Target, a toxin from Pseudomonadota: MKRIRLTPRALQDLDDIADYSLVAWGERQTAQYLADFEKRFQWLAENALLGRSRDEVAPGYRSIRQGSHLIFYVTEGETVVVIGVPHMSRDIEAYFSE

Starting antibody Fv: VH: EVQLVESGGGLVQPGGSLRLSCAASGFTSLFYSTHWVRKAPGKGLEWVARIRSLSGSTRYADSVKGRFTISADTSKNTAYLQMNSLRAEDTAVYYCSRNNLTGGPGLDYWGQGTLVTVSS VL: DIQMTQSPSSLSASVGDRVTITCRASQDISNYLAWYQEKPGKAPKLLIYSADDLQSGVPSRFSGSRSGTDFTLTISSLQPEDFATYYCQQYKGYTWTFGQGTKVEIK

Predicted starting complex, target first:
Amino acid sequence: MKRIRLTPRALQDLDDIADYSLVAWGERQTAQYLADFEKRFQWLAENALLGRSRDEVAPGYRSIRQGSHLIFYVTEGETVVVIGVPHMSRDIEAYFSE
Amino acid sequence: EVQLVESGGGLVQPGGSLRLSCAASGFTSLFYSTHWVRKAPGKGLEWVARIRSLSGSTRYADSVKGRFTISADTSKNTAYLQMNSLRAEDTAVYYCSRNNLTGGPGLDYWGQGTLVTVSS
Amino acid sequence: DIQMTQSPSSLSASVGDRVTITCRASQDISNYLAWYQEKPGKAPKLLIYSADDLQSGVPSRFSGSRSGTDFTLTISSLQPEDFATYYCQQYKGYTWTFGQGTKVEIK
């Protein structure tokens, strides 16, 4: 079972998701959406190789969909590093050009 | 079993400083906010500040803005309230509280409180 | 800041009474309102969230309601353990605010 580490960008993305979801959906739906993220992170700790390869972004990058978002991550030894959590409608190249 | 334990309260002179700590244990959620709420003698509850777990986004009540700073060390599961330029009206029991956003809204977890006395 | 005006400030009641506490917000807060119970020497306890949702472990004699910016906490049949101070609290605004509290005392 690998550890999960979130980059500063991933942490900010998740906080923005929480804020947006509270305004857009209210607290009940937001609670479920965030709980599903937590389950997905637990799943990634054991299933990191099952994400879609994203070598076009950077070598070793993978992604998995969660709700309306994509979780981008890389595996470093016994750690899954979550790099970012953009909305699936985002221009991925623009998101990573920063 | 989930717990929040406040510490750092005590007696301080007006204009002084104090740092409160809130140690959390037994929590597993990534999505939470930590709040400070105070109760002055003979007064009701007053919300003071909050910090979000992930980005560290902060908010403050107007009564403490510019004087108090909330912070967190997520690796230690601990939040802090740095209180500067203390005034007599800051005398209160200070509670830390947590809202786990995945469990619904509201301050559903509370510590035992720590007393801050600002003696004029 | 959003102001919460709570009434009454205190009331006396007997075991078995129906108790109603009212809270008015100074502007629209949707259903972003919670109710707390506070007893001397103890931390507050969340009773109701989202105006009318009962927190897990809270007895069903507690209920909440909303009409516009008016919110009500009802205790359908007061029990000895319900003598406490009750606070409403809004969490819609940038800053969160409590009502001034309602002390429920034995008659």
């Amino acid at each position: 079972m690998k550890r999960i580490r979130l980059t500063p960008r991933a942490l900010q993305d998740l906080d923005d998701i929480a804020d947006y979801s509270l305004v857009a959906w209210g607290e009940r739906q937001t609670a479920q959406y965030l709980a599903d993220f937590e389950k997905r992170f637990q799943w990634l700790a054991e299933n990191a190789l099952l994400g879609r390869s994203r070598d076009e972004v950077a070598p070793g990058y993978r992604s998995i969909r969660q709700g309306s978002h994509l979780i981008f991550y890389v595996t470093e030894g016994e750690t899954v590093v979550v790099i970012g959590v953009p909305h699936m409608s985002r221009d991925i190249e623009a998101y990573f050009s920063e | 079993e989930v717990q929040l334990v406040e510490s750092g309260g005590g007696l301080v002179q007006p204009g002084g400083s104090l740092r409160l700590s809130c140690a959390a244990s037994g929590f597993t959620s990534l999505f939470y906010s930590t709040h400070w709420v105070r109760k002055a003698p003979g007064k009701g509850l007053e919300w003071v500040a909050r910090i979000r777990s992930l980005s560290g986004s902060t908010r403050y009540a107007d009564s403490v803005k510019g004087r108090f700073t909330i912070s967190a060390d997520t690796s230690k599961n601990t939040a802090y309230l740095q209180m500067n330029s203390l005034r007599a009206e800051d005398t209160a029991v200070y509670y830390c509280s947590r809202n786990n956003l995945t469990g619904g809204p509201g301050l559903d977890y509370w510590g035992q409180g720590t007393l801050v006395t600002v003696s004029s | 800041d959003i102001q919460m005006t709570q009434s009454p400030s205190s009331l006396s009641a007997s075991v078995g009474d129906r108790v109603t506490i009212t809270c008015r917000a100074s502007q629209d807060i949707s259903n972003y309102l919670a109710w707390y119970q506070e007893k001397p020497g103890k931390a507050p306890k969340l009773l109701i969230y989202s105006a009318d949702d009962l927190q897990s472990g809270v007895p069903s004699r507690f209920s909440g309601s909303r009409s516009g910016t008016d919110f009500t906490l009802t205790i359908s049949s007061l029990q000895p353990e319900d003598f406490a101070t009750y606070y409403c609290q809004q969490y819609k605004g940038y800053t969160w605010t409590f009502g001034q509290g309602t002390k429920v005392e034995i008659k």

The site is mostly helical. A hydrophobic patch around Leu14, Leu34, Phe37 and Phe41 meets CDR-H1, acidic Asp15 and Asp19 face CDR-H2, and Glu27 and Arg28 lie toward CDR-H3 and the light chain. H: and L: mark the antibody's heavy and light chains, each numbered sequentially, and unprefixed residues belong to the target. All structures and binding effects are computed, not measured, and may be mistaken.

## Candidate 1

Predicted effect of H:P105L with L:N31S on target engagement: greatly improved relative to the starting design. In CDR-H3, H:Pro105 rests only against Glu27. Leucine also reaches Leu22 and makes a backbone hydrogen bond to Glu27, plausibly helped by the amide hydrogen that proline lacks. L:31 has no steady contact either way, so H:105 is the likelier contributor. The pair becomes the running best.

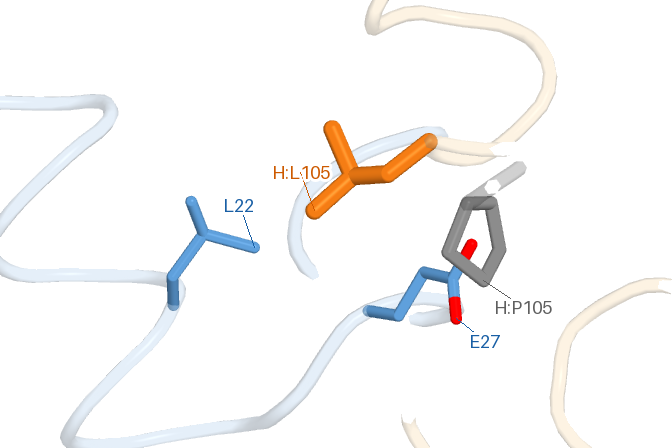
H:P105L beside Leu22 and Glu27, with the old side chain gray, the new one orange and target residues blue. The close-ups each come from a single predicted structure, whose polar contacts are dashed; the discussion ignores those that don't recur across predictions.

## Candidate 2

H:R52K with H:G103L vs. the running best: predicted stronger. Lysine in CDR-H2 keeps arginine's salt bridges to Asp15 and Asp19 and adds packing against Asp15. H:Leu103, like the glycine before it, only grazes Ala31. Their contributions cannot be separated, and both carry forward.

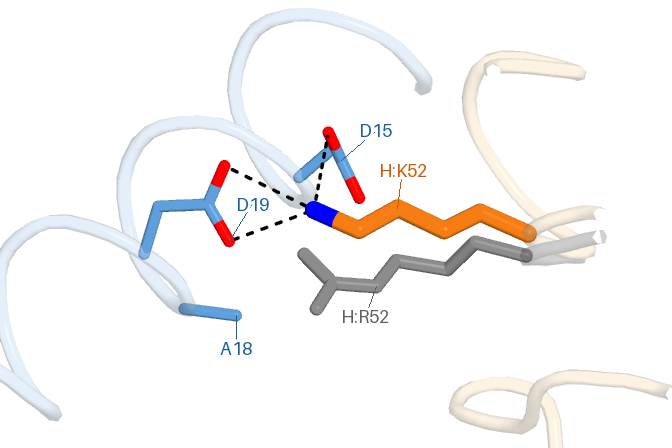
H:R52K with Asp15, Ala18 and Asp19.

## Candidate 3

For the H:L30I, H:T34D variant, the predicted strength of binding persists. Isoleucine reproduces leucine's contacts in the running best, lying against Leu6 and Phe41 while its backbone hydrogen-bonds to Glu38. Neither residue at H:34 holds a target contact. The running best stands.

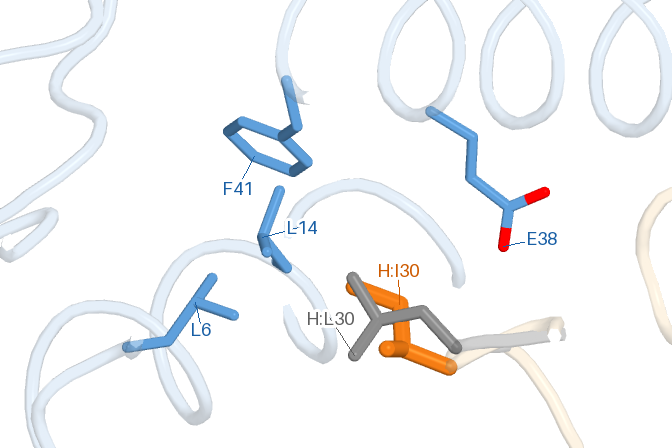
H:L30I among Leu6, Leu14, Glu38 and Phe41.

## Candidate 4

Predicted effect of H:L30I with H:S53G on engagement: sharply reduced. The complex cannot be modelled with confidence. Since candidate 3 tolerates H:L30I, suspicion falls on the glycine. H:Ser53 has no steady target contact, but replacing it may loosen CDR-H2. Neither mutation is kept.

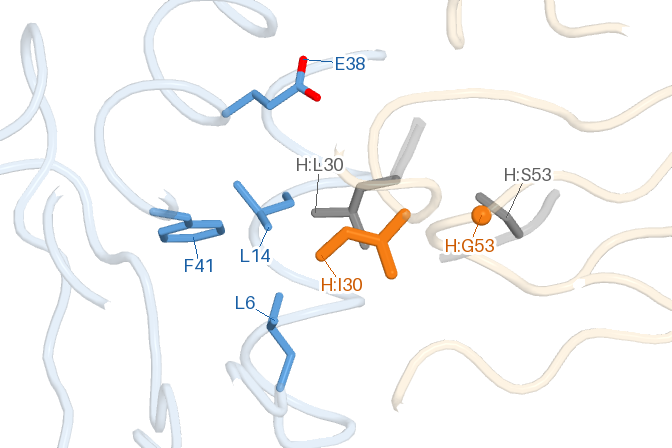
H:L30I and H:S53G, with Leu6, Leu14, Glu38 and Phe41.

## Candidate 5

H:K52R, H:G104L, H:L105P and L:D53T vs. the running best: predicted much weaker. H:Arg52 preserves the contacts with Asp15 and Asp19, and H:Leu104 packs against Glu27, but proline gives up the hold of H:105 on Leu22 and Glu27. In CDR-L2, L:Thr53 offers Arg28 a hydrogen bond in place of a salt bridge, and the bridge from L:Asp52 also disappears. H:Leu30 leaves Leu6, while H:Ser55 gains Gln12. The losses around Glu27 and Arg28 probably dominate, and the set is dropped.

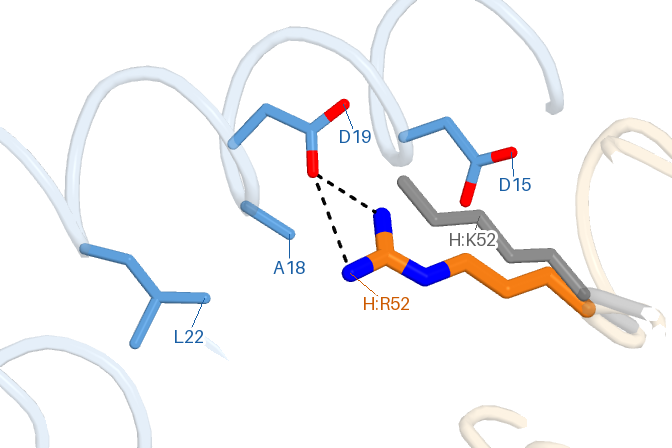
H:K52R with Asp15, Ala18, Asp19 and Leu22.

## Candidate 6

For the H:N100D, L:T95P variant, predicted binding holds level. Neither CDR3 position engages the target steadily before or after, consistent with the lack of effect. The running best is unchanged.

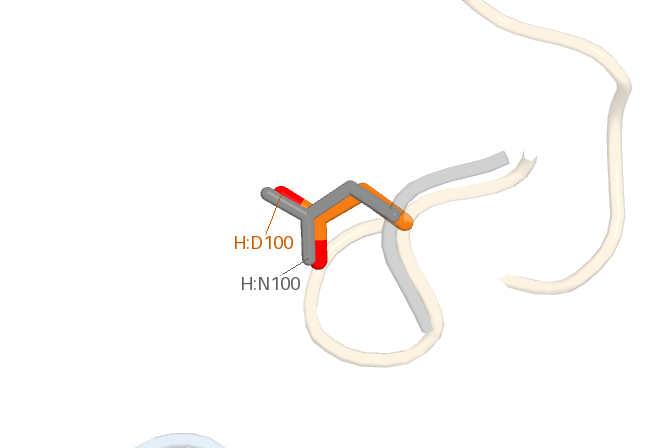
H:N100D, with no target residue near enough to draw.

## Candidate 7

Predicted effect of H:F31M with H:G106A on engagement: improved. Methionine retains phenylalanine's packing on Leu14, Leu34 and Glu38 but misses Phe37, and H:Lys52 loses its packing on Asp15. H:106 still only brushes Glu27. The contacts do not explain the gain, though alanine might steady CDR-H3. This is the new running best.

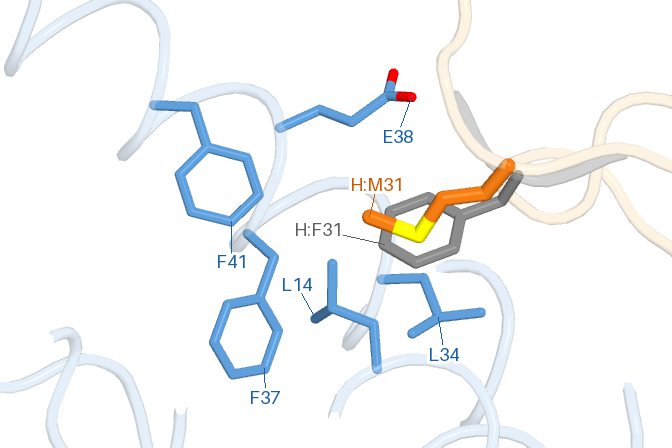
H:F31M among Leu14, Leu34, Phe37, Glu38 and Phe41.

## Candidate 8

H:L30R with H:T102F vs. the running best: predicted far weaker. No reliable bound arrangement emerges. In the running best, H:Leu30 makes its backbone bond to Glu38, and H:Thr102 sits against Leu34, Ala35 and Glu38. Arginine brings charge near the hydrophobic patch, and phenylalanine may be too bulky against the helix. Either could be responsible, and both are discarded.

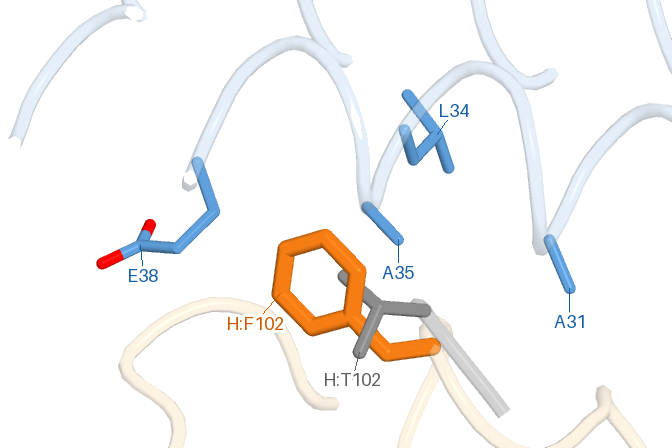
H:T102F beside Ala31, Leu34, Ala35 and Glu38.

## Candidate 9

For the H:M31F, L:T95P variant, predicted binding stays about the same. The ring recovers Phe37 and H:Lys52 again packs on Asp15, while H:Leu105 loses its packing on Glu27. L:95 remains without steady contact. With L:T95P apparently neutral in candidate 6, methionine and phenylalanine look interchangeable, which points to H:G106A for the gain in candidate 7. The running best stays.

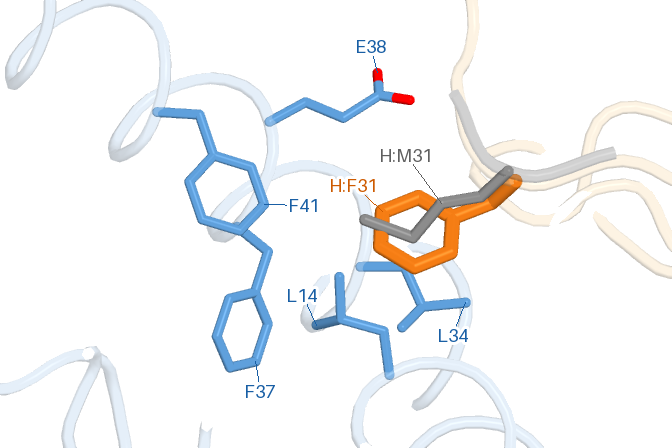
H:M31F among Leu14, Leu34, Phe37, Glu38 and Phe41.

## Candidate 10

Predicted effect of H:M31F, H:S55T, H:G104P and L:D53T on engagement: greatly reduced. H:Phe31 here matches methionine's contacts. H:Thr55 trades serine's hydrogen bond to Asp15 for added packing on Gln12. H:Pro104 only skims Glu27, and L:Thr53 lets go of Arg28 altogether. As in candidate 5, the lost salt bridge and the replacement of flexible H:Gly104 are both suspects. Nothing carries forward.

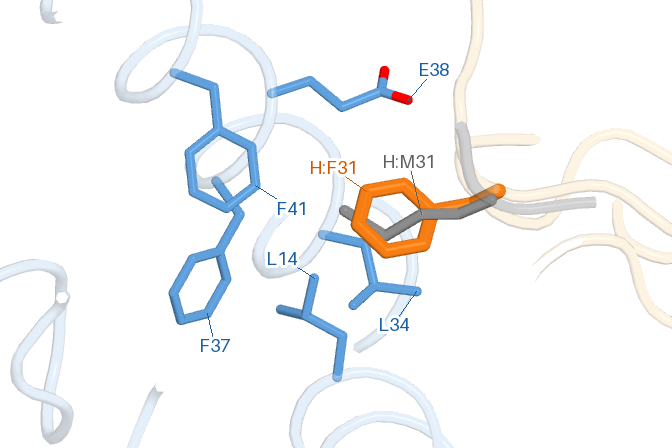
H:M31F with Leu14, Leu34, Phe37, Glu38 and Phe41.

## Candidate 11

H:L30I, H:M31F, H:S33W and H:S55T vs. the running best: predicted stronger. H:Ile30 picks up Leu6 and Phe41, which leucine no longer reaches in the running best, and H:Phe31 regains Phe37. H:Thr55 again exchanges the Asp15 hydrogen bond for Gln12 packing. H:Trp33 makes no steady contact, and H:Thr102 slips off Glu38. Fuller coverage of the hydrophobic patch may help, although H:L30I and H:M31F each bring no gain in candidates 3 and 9, respectively. All four enter the running best.

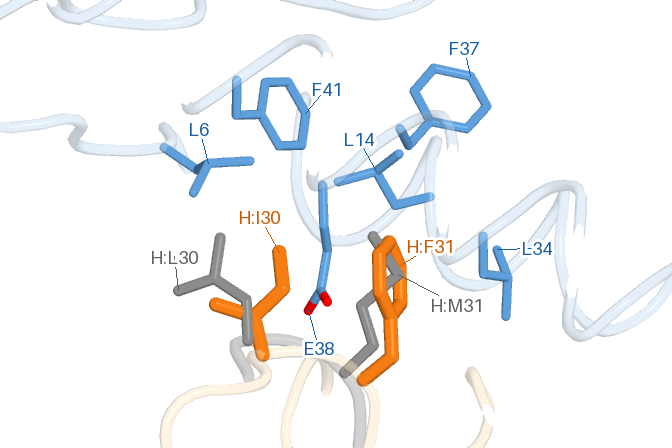
H:M31F and H:L30I against Leu6, Leu14, Leu34, Phe37, Glu38 and Phe41.

## Candidate 12

For the H:L54F, H:T102V, H:L105G, L:D53E variant, predicted binding shrinks drastically. Its placement on the target is too uncertain to read contacts. The mutations alter H:Leu54 on Leu14 and Asp15, H:Thr102 on Leu34 and Ala35, H:Leu105 on Leu22 and Glu27, and the L:Asp53 bridge to Arg28. Removing the H:105 side chain is a plausible cause, but none is isolated. The set is dropped.

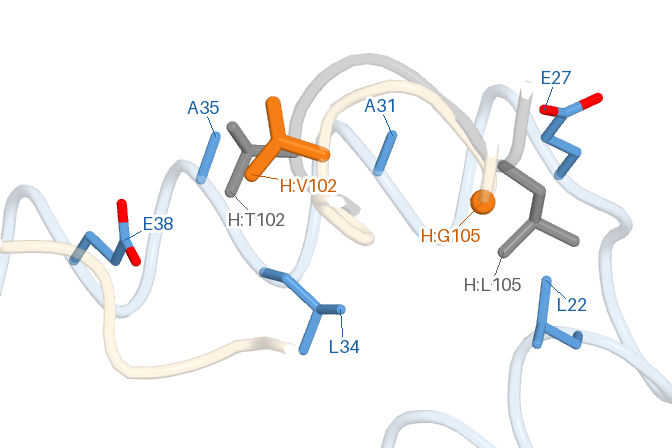
H:T102V and H:L105G with Leu22, Glu27, Ala31, Leu34, Ala35 and Glu38.

## Candidate 13

Predicted effect of H:I30Y with H:L54I on engagement: reduced. Tyrosine keeps isoleucine's contacts and adds packing on Glu38, as does H:Thr102, while H:Leu105 stops packing on Glu27. H:Ile54 stays on Asp15 but shifts from Leu14 to Leu11. Branching nearer the backbone may suit this spot less well, though the tyrosine could also cost something. Neither is kept.

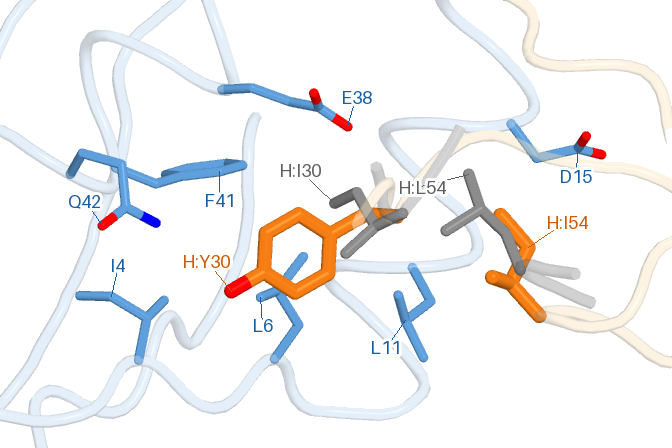
H:I30Y and H:L54I with Leu6, Leu11, Asp15, Glu38 and Phe41.

## Candidate 14

H:L105F with L:Y32F vs. the running best: predicted equivalent. H:Phe105 preserves leucine's packing and backbone bond and extends to Thr30. Lacking a hydroxyl, L:Phe32 loses the hydrogen bond to the Glu27 backbone, but it still packs on Glu27 and adds Leu22. These changes may offset each other, and the running best stands.

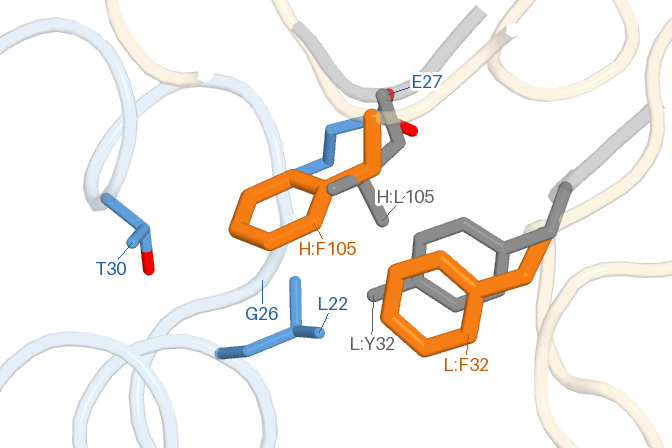
H:L105F and L:Y32F around Leu22, Gly26, Glu27 and Thr30.

## Candidate 15

For the H:K52T, H:L54V variant, predicted binding falls steeply. Neutral threonine replaces the salt bridges to Asp15 and Asp19 with a hydrogen bond to Asp15. The shorter valine leaves Leu14 and Asp15 for Leu11. New contacts, H:Trp33 on Leu22 and an H:Thr55 hydrogen bond to Asp15, apparently cannot make up for the lost charge and reach. Both mutations are dropped.

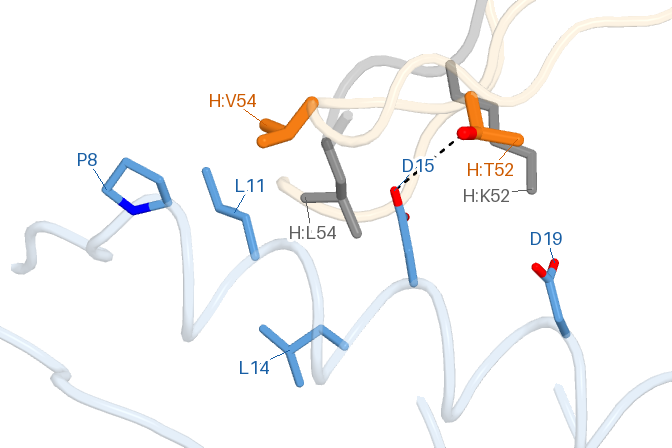
H:L54V and H:K52T with Leu11, Leu14, Asp15 and Asp19.

## Candidate 16

Predicted effect of H:F31L with L:Y91H on engagement: reduced. Leucine keeps Leu34 and Glu38 but loses Leu14 and Phe37. L:His91 retains tyrosine's hydrogen bond to Glu27 without its packing. H:Thr102 gains Glu38 and L:Tyr32 gains Gly26. Since methionine serves without Phe37, losing Leu14 may matter more, though L:Y91H could share the cost. Neither is kept.

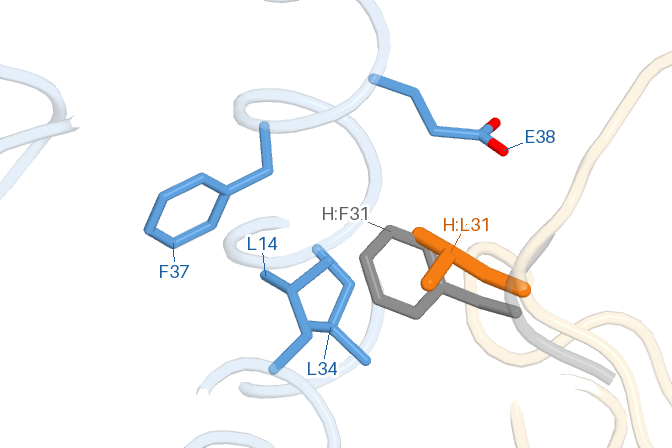
H:F31L beside Leu14, Leu34, Phe37 and Glu38.

## What the predictions favor

Candidate 11 is the overall best, with a confidently modelled interface and far stronger predicted binding than the start. It carries H:L30I, H:S33W, H:R52K, H:S55T, H:G103L, H:P105L, H:G106A and L:N31S.

Final Fv: VH: EVQLVESGGGLVQPGGSLRLSCAASGFTSIFYWTHWVRKAPGKGLEWVARIKSLTGSTRYADSVKGRFTISADTSKNTAYLQMNSLRAEDTAVYYCSRNNLTLGLALDYWGQGTLVTVSS VL: DIQMTQSPSSLSASVGDRVTITCRASQDISSYLAWYQEKPGKAPKLLIYSADDLQSGVPSRFSGSRSGTDFTLTISSLQPEDFATYYCQQYKGYTWTFGQGTKVEIK

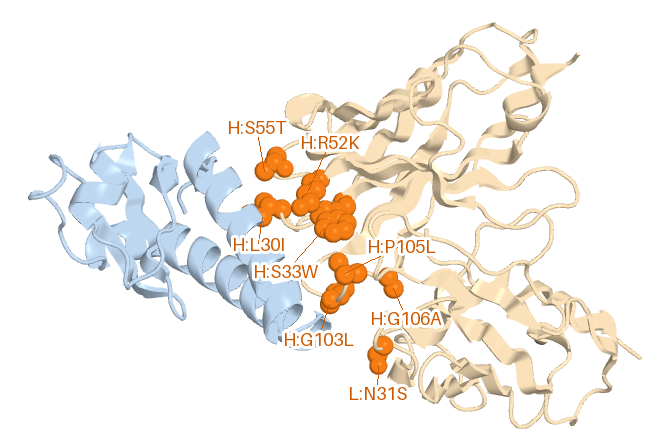
The final complex, with the target pale blue, the binder pale orange and side chains that differ from the start as orange spheres.

On the hydrophobic patch, the predictions favor isoleucine or leucine at H:30 and phenylalanine or methionine at H:31, with H:Leu54 also reaching Leu14. H:Leu101 and a compact H:Thr102 cover Leu34, while H:Ser29 and the H:30 backbone hydrogen-bond to Glu38.

Charges are best paired, with lysine at H:52 for Asp15 and Asp19, and aspartate at L:53 for Arg28. Leu22 and Glu27 suit a large hydrophobic residue at H:105, leucine or phenylalanine, supported by L:Tyr32 and L:Tyr91.

The changes to avoid, all seen only in combinations, are neutralizing H:52 or L:53, putting proline or glycine at H:105, and replacing H:Leu54, H:Thr102 or H:Gly104. Arginine or tyrosine at H:30, leucine at H:31 and histidine at L:91 also accompany weaker predicted binding. H:Ser53 appears worth keeping even without a steady target contact.